# Fitting a nanobody to an RNA 2',3'-cyclic phosphodiesterase

This site on the *Priestia* RNA 2',3'-cyclic phosphodiesterase mixes aromatic rings with charged side chains and loops of exposed backbone. A binder must cover the greasy parts while supplying partners for any polar groups it buries. Every structure and binding outcome here is computed, and none has been measured.

Target sequence: MKGDKHYFIGINVPVSIAHQAENWAKELIPFPFKQWTYPDDYHITLQFLGFLGDKKEKLITRLKEVASRHSSFSLQTGQYDVFGAYNKPRVLYVSLRPNDKLMNLQRDIQALWGDLSGLYEKRPYRPHITIAKKWGGEAGLLEEQLKQTSIEEQFQVSSFALFEVHPASKPKYKKILSFSLQSQ

Starting nanobody: QVQLQESGGGLVQPGGSLTLSCAASGYTFSDSDMGWFRQAPGKENEGVAAIGYSRGIPTYADSVKGRFTISRDNAKDTVYLRMNSLKPEDTAIYYCASPVFGRDYNDFEIYWGQGTQVTVSS

Structure prediction before any mutation:
Amino acid sequence: MKGDKHYFIGINVPVSIAHQAENWAKELIPFPFKQWTYPDDYHITLQFLGFLGDKKEKLITRLKEVASRHSSFSLQTGQYDVFGAYNKPRVLYVSLRPNDKLMNLQRDIQALWGDLSGLYEKRPYRPHITIAKKWGGEAGLLEEQLKQTSIEEQFQVSSFALFEVHPASKPKYKKILSFSLQSQ
Amino acid sequence: QVQLQESGGGLVQPGGSLTLSCAASGYTFSDSDMGWFRQAPGKENEGVAAIGYSRGIPTYADSVKGRFTISRDNAKDTVYLRMNSLKPEDTAIYYCASPVFGRDYNDFEIYWGQGTQVTVSS
Repeated sequence: MKGDKHYFIGINVPVSIAHQAENWAKELIPFPFKQWTYPDDYHITLQFLGFLGDKKEKLITRLKEVASRHSSFSLQTGQYDVFGAYNKPRVLYVSLRPNDKLMNLQRDIQALWGDLSGLYEKRPYRPHITIAKKWGGEAGLLEEQLKQTSIEEQFQVSSFALFEVHPASKPKYKKILSFSLQSQ
Repeated sequence: QVQLQESGGGLVQPGGSLTLSCAASGYTFSDSDMGWFRQAPGKENEGVAAIGYSRGIPTYADSVKGRFTISRDNAKDTVYLRMNSLKPEDTAIYYCASPVFGRDYNDFEIYWGQGTQVTVSS
């Protein structure tokens, strides 16, 4: 499969956090994940979009309106954890401390996409920064090991972006357009 | 194991019609969006059409709007692309794609079929 035109809305992760997560991931024993996130691809997903087609221009207009209603905010990273079972994890990630401003922003973007696409997602949104996917081993990670380690970095979110997915590239996610949040 | 298999491609004269099918297995098809993409020789992959999983509001590329129709049959785990008024510019390998979700909304992977060739020529 070559290139694509899948899109998502997300927040860039600062380089310092990406480097810390990468360094920690190299120390895990064992590391049998089949897919590791390239450091320049570390991000927080707000909304998966897929193919935009004739919805692209209206989406961009609506995203500018959403951005105008939200202020900058701080996020703090937390513990490493997994989606799936600890003995057969699917996704290794860095957690984020609870943040109402992030959840409000995500809710508005999700609602906007629902209006344009007819997709009304009912699954919970769990903000995170993916480090690796697709477990390839039989031994799992120890829950205790993951929960004893954290990044504990605070960073400012002043924008979100529309990303285009290029699965054969490194970095895989190309920022198409950025949307600035209001100061304060 | 997630699998997507396209079929229905072939050679057709300009102005002709074809219907492509994409059969899905190994996941809950009714929970996933489906899209058709195409790649012509020497060109980048481009989106053609997409349809959402719940109520299915279709999205089309401008170049195919009015000529192509995407639909899905959740009972058969299949998405279709009906292509009418085909032009030489529609010649490409056509791929279906789907995001496949875990338990949480933002825990997904995009899967692609192997493609089916559509050739529009005299």

Numbering runs sequentially along each chain, not by an antibody scheme. All replacements are in the nanobody, and each variant is compared with the baseline, the best design so far.

## CDR3 and CDR1

Q: Is Y to V at position 105 favourable or unfavourable for binding?

A: Unfavourable, by prediction. In CDR3, Y105 lies against target Q47, E121 and Y125, hydrogen-bonding to Q47 and the F48 backbone. The variant has no reliable pose. Valine is probably too short and nonpolar to serve these partners.

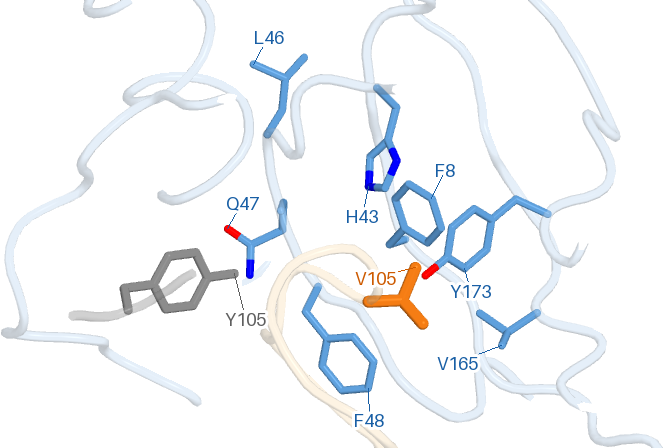
Y to V at position 105 near target Q47 and F48, with the old side chain gray, the new one orange and target residues blue. Each close-up shows one of several predicted models, with close polar atoms joined by dashes; a bond that most other predictions lack is treated as absent in the text.

Q: Would D to E at position 31, with P to F at position 99, bind more weakly or more strongly?

A: More weakly, the prediction suggests. D31 in CDR1 only grazes target R123, while P99 in CDR3 rests on target F48. Both side chains grow, but the variant cannot be placed with confidence, and neither replacement can be blamed alone.

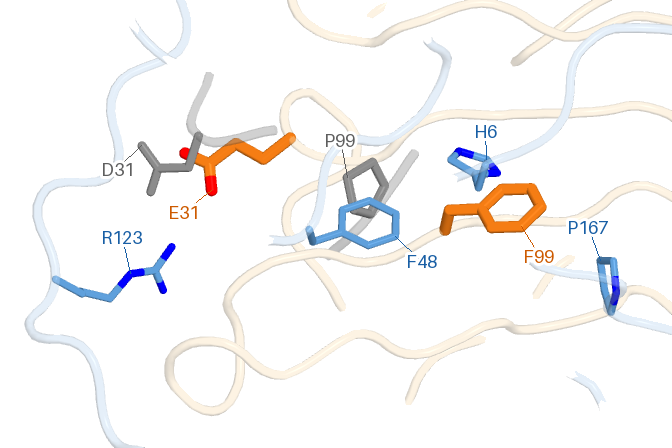
D to E at position 31 and P to F at position 99, with target H6, F48 and R123.

Q: Does F to L at position 108 improve binding?

A: No, predicted binding is much worse. F108 in CDR3 packs against target F48, and its backbone hydrogen-bonds to target K133. No dependable pose emerges with leucine. It is still hydrophobic, so the ring's size or flat shape probably matters.

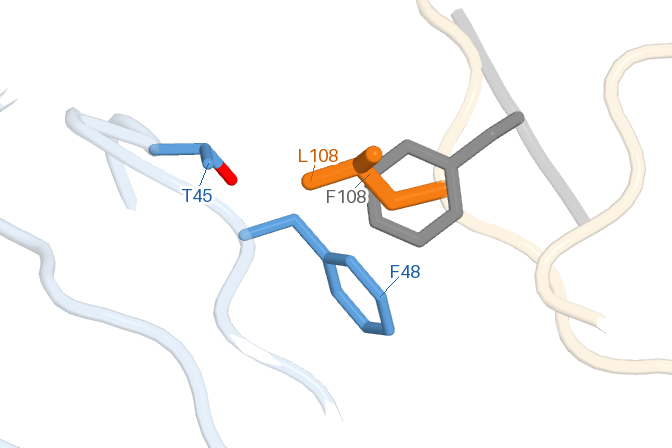
F to L at position 108, with target T45 and F48.

Q: Can P to G at position 99 out-bind the baseline?

A: No, it is predicted to fall short, and its pose is uncertain. Glycine removes the ring that meets target F48. It also frees the backbone, which may loosen a CDR3 shape that proline holds.

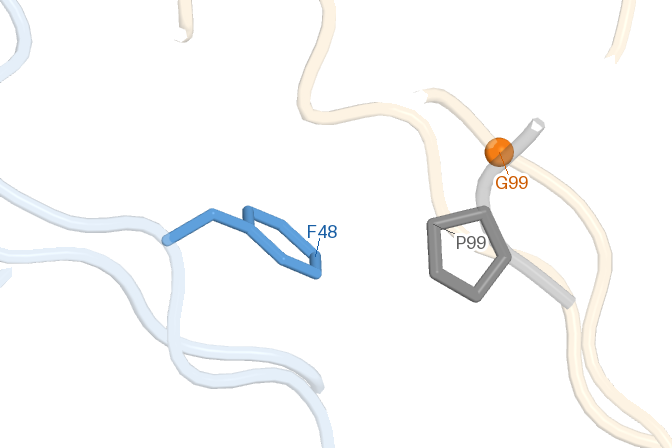
P to G at position 99, with target F48.

Q: How would D to E at position 107 change the interaction?

A: It is expected to change little. D107 in CDR3 forms a salt bridge with target R90. The longer glutamate pairs with target K133 instead, touches V91 and hydrogen-bonds to H128 and T130. However, nanobody N106 loses its hydrogen bonds to target R126 and H128, and Y105 stops packing on target Q47. Gains and losses seem to cancel, and the starting design remains the baseline.

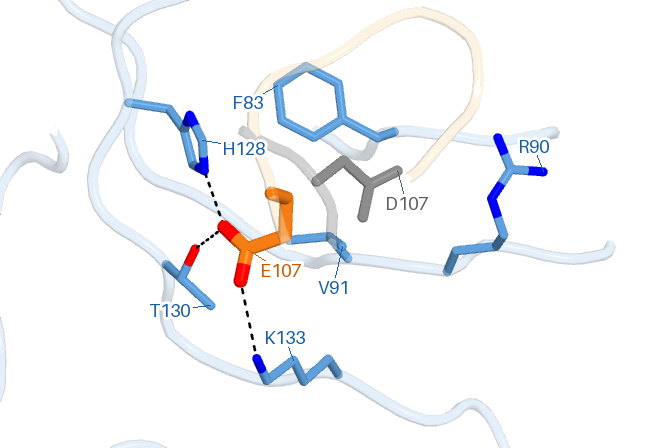
D to E at position 107, with target R90, H128, T130 and K133.

## CDR2 and the base of CDR3

Q: Is T to R at position 59 a gain or a loss for binding?

A: Seemingly a large gain in predicted binding. T59 in CDR2 touches target F51, L52 and G53 and hydrogen-bonds to K55. Arginine donates a hydrogen bond to the target's F51 backbone and lies against its helical residues K55 and W113. Nanobody Y60 gains a bond to target D54, although Y53, P58 and Y105 each lose a contact. A long side chain with a polar tip plausibly suits this mix of ring and backbone. R59 enters the baseline.

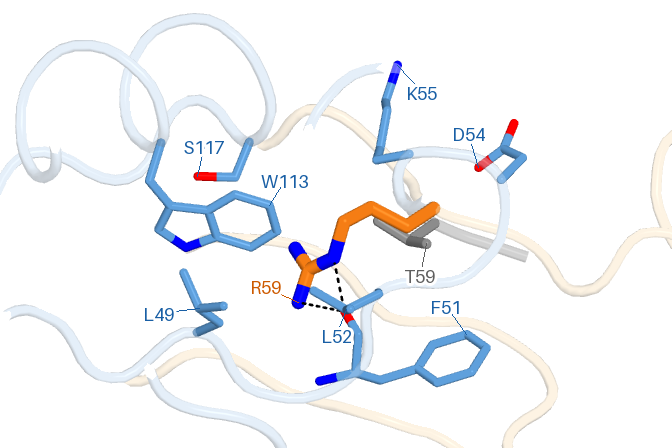
T to R at position 59, with target F51, K55 and W113.

Q: Is P to Y at position 99 favourable or unfavourable?

A: Strongly unfavourable in the prediction. Tyrosine keeps proline's contact with target F48 and adds packing and a hydrogen bond with target H6. Nanobody R59 and D104 gain contacts too, so contacts do not explain the loss. With both larger and smaller residues faring worse here, proline's backbone constraint is a plausible reason.

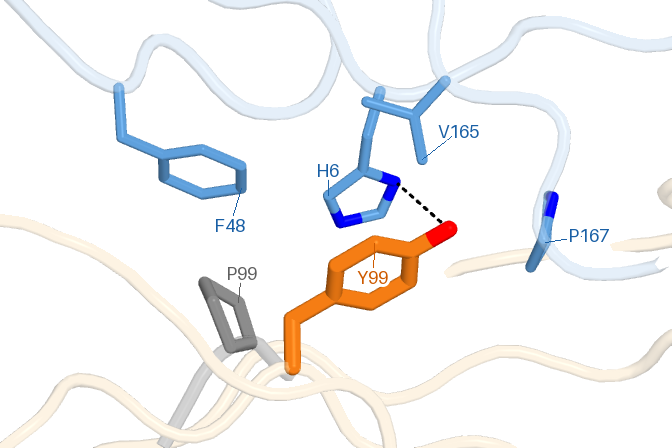
P to Y at position 99, with target H6 and F48.

Q: Would P to T at position 58 bind more weakly or more strongly?

A: Much more weakly, as modelled, with no trustworthy pose. P58 only brushes target K55, so direct contact explains little. Its rigidity may position its CDR2 neighbours, I57 and R59.

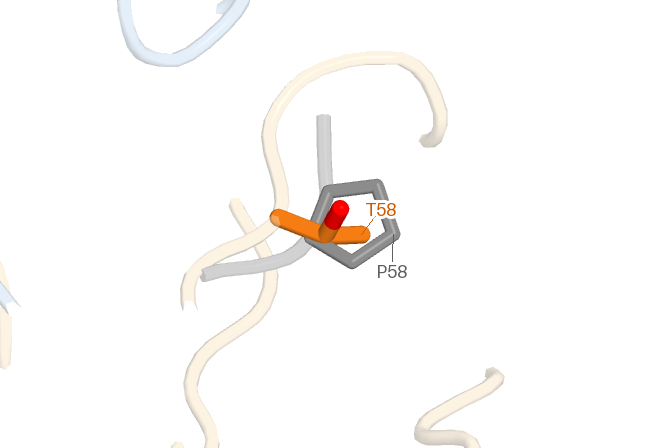
P to T at position 58, with no target residue near enough to be drawn.

## Across CDR2 and CDR3

Q: Does I to L at position 57, with D to W at position 107, improve binding?

A: No, predicted binding falls sharply and the pose is unresolved. I57 rests on target S117 and G118, with a backbone hydrogen bond to S117. D107 now touches target V91. Leucine shifts the branching, while tryptophan puts bulk in place of an acid near target R90. Either could be responsible.

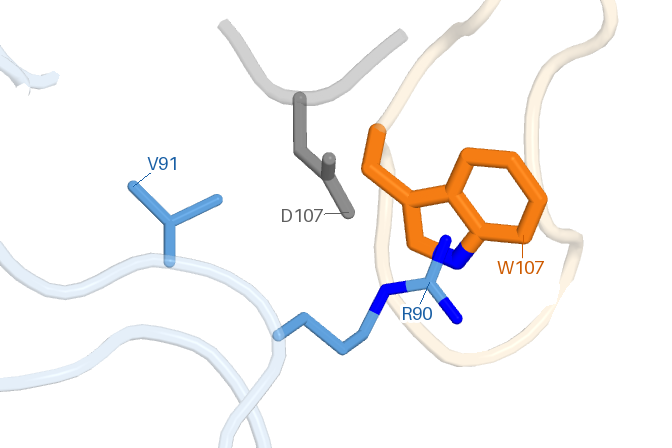
D to W at position 107, with target R90 and V91.

Q: Can Y to S at position 105, with I to S at position 110, out-bind the baseline?

A: No, it is expected to fall far short. In this baseline Y105 only skims target R123, while I110 in CDR3 covers target H6. No convincing pose is found. Small, polar serines may leave the surface poorly filled, though their effects cannot be separated.

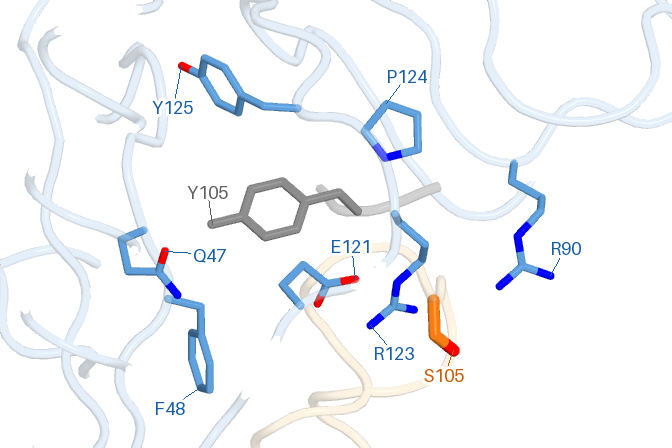
Y to S at position 105, with target Q47, E121, R123 and Y125.

Q: How would I to N at both positions 57 and 110 change the interaction?

A: It is predicted to weaken it greatly, leaving no reliable pose. The isoleucines pack on target S117 and G118, and on target H6, respectively. Asparagine is similar in size but polar, so at least one of these positions may need a hydrophobic side chain.

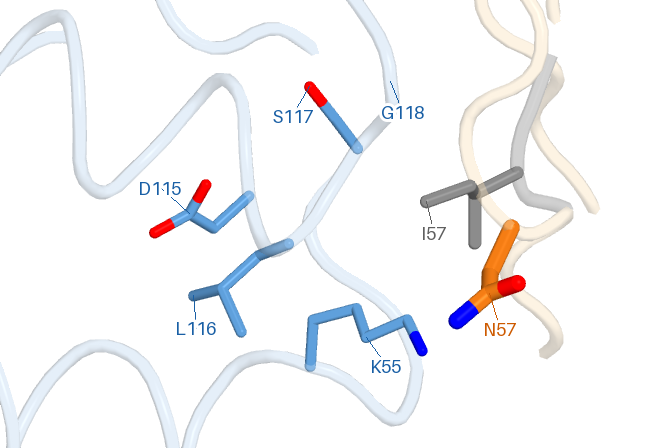
I to N at position 57, with target L116, S117 and G118.

Q: Is R to Y at position 59, with R to I at position 103, a gain or a loss?

A: Seemingly a heavy loss in the prediction, with no settled pose. R59 bonds to the target's F51 backbone and packs on K55 and W113, whereas R103 in CDR3 hardly meets target R123. Losing R59 is the likelier cause, but this pair does not isolate it.

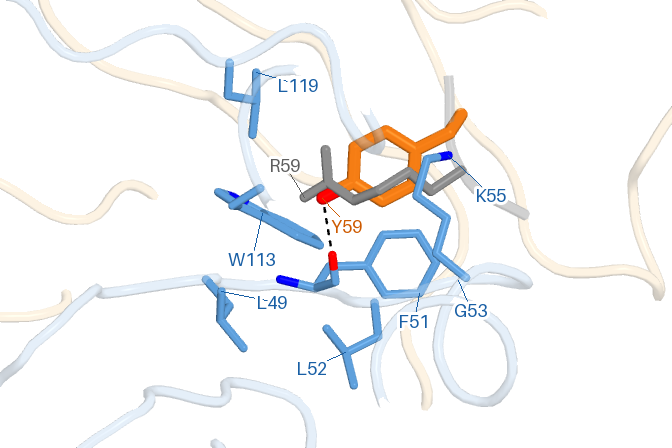
R to Y at position 59, with target F51, K55 and W113.

## Along the target loop from G118 to H128

Q: Is G to D at position 102 favourable or unfavourable?

A: Very unfavourable, as computed, and the pose is doubtful. The backbone of G102 in CDR3 hydrogen-bonds to target R123. An acid might seem suited to this basic region, but the loop may need glycine's small size or backbone freedom.

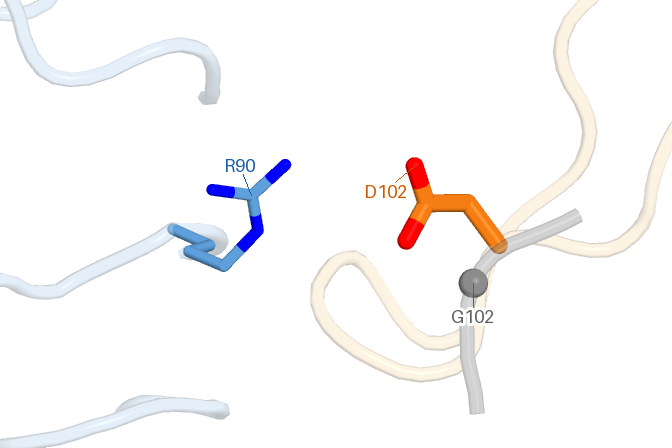
G to D at position 102, with target R90.

Q: Would Y to N at position 53 bind more weakly or more strongly?

A: More strongly, the prediction suggests. Y53 in CDR2 leans on target L119 and hydrogen-bonds to the Y120 backbone. Asparagine gives up that packing, keeps the bond and adds a backbone-to-backbone bond with target G118. Nanobody Y105 also regains its packing on target Q47. A smaller polar residue may let the loops sit closer. N53 joins R59 in the baseline.

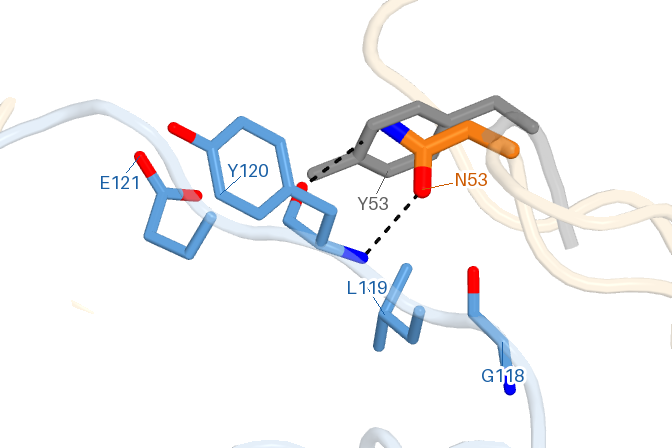
Y to N at position 53, with target G118, L119 and Y120.

Q: Does D to Y at position 104, with Y to K at position 105, improve binding?

A: Yes, predicted binding improves. D104 touches target F83, and tyrosine extends that packing to P124 and R126. Y105 lies on target Q47, E121 and Y125. Lysine leaves Q47, runs along target E121, R123, P124 and Y125, and hydrogen-bonds to Q110 and the R123 and P124 backbones. Nanobody D31, S54 and R55 gain contacts with the same loop, while R59 loses one with target S117.

Position 105 may need reach and a polar tip more than a ring, since valine and serine are both short. The two replacements cannot be credited separately, and both are kept.

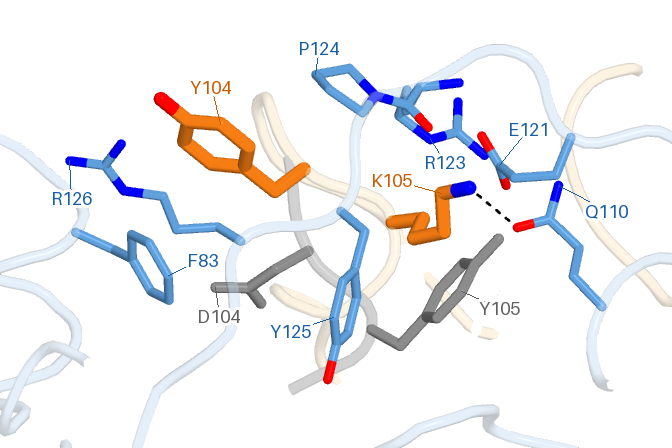
D to Y at position 104 and Y to K at position 105, with target F83, Q110, P124 and R126.

## The whole interface

The best design carries N53, R59, Y104 and K105. It is predicted to bind far better than the start, and its modelled interface is confident.

Final nanobody: QVQLQESGGGLVQPGGSLTLSCAASGYTFSDSDMGWFRQAPGKENEGVAAIGNSRGIPRYADSVKGRFTISRDNAKDTVYLRMNSLKPEDTAIYYCASPVFGRYKNDFEIYWGQGTQVTVSS

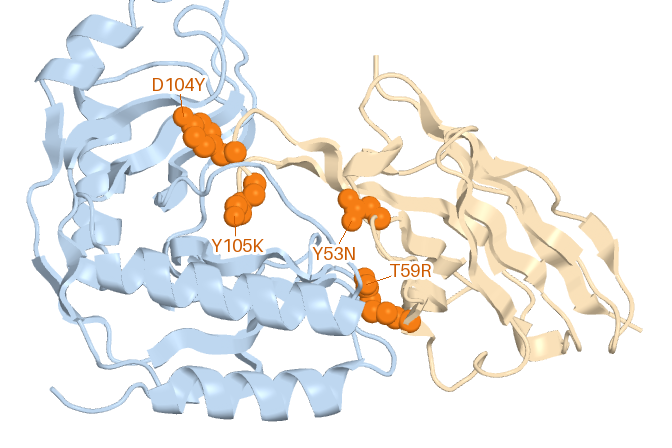
The final complex, with the target pale blue, the nanobody pale orange and the changed side chains as orange spheres.

In CDR2, the predictions favour arginine at position 59, reaching the target's F51 backbone and W113, and a small polar residue at 53, facing the backbone around target Y120. In CDR3, they favour an aromatic ring at 108 against target F48. They also favour, as a pair, a ring at 104 over target F83 and a long, polar-tipped side chain at 105 reaching target Q110. Either acid serves at 107, near target R90 and K133.

The predictions favour keeping P58, P99 and G102, probably for loop shape, and, on evidence from paired replacements only, the isoleucines at 57 and 110. They argue against short side chains at 105, a leucine in place of the ring at 108, and extra bulk at 99, even when it adds contacts.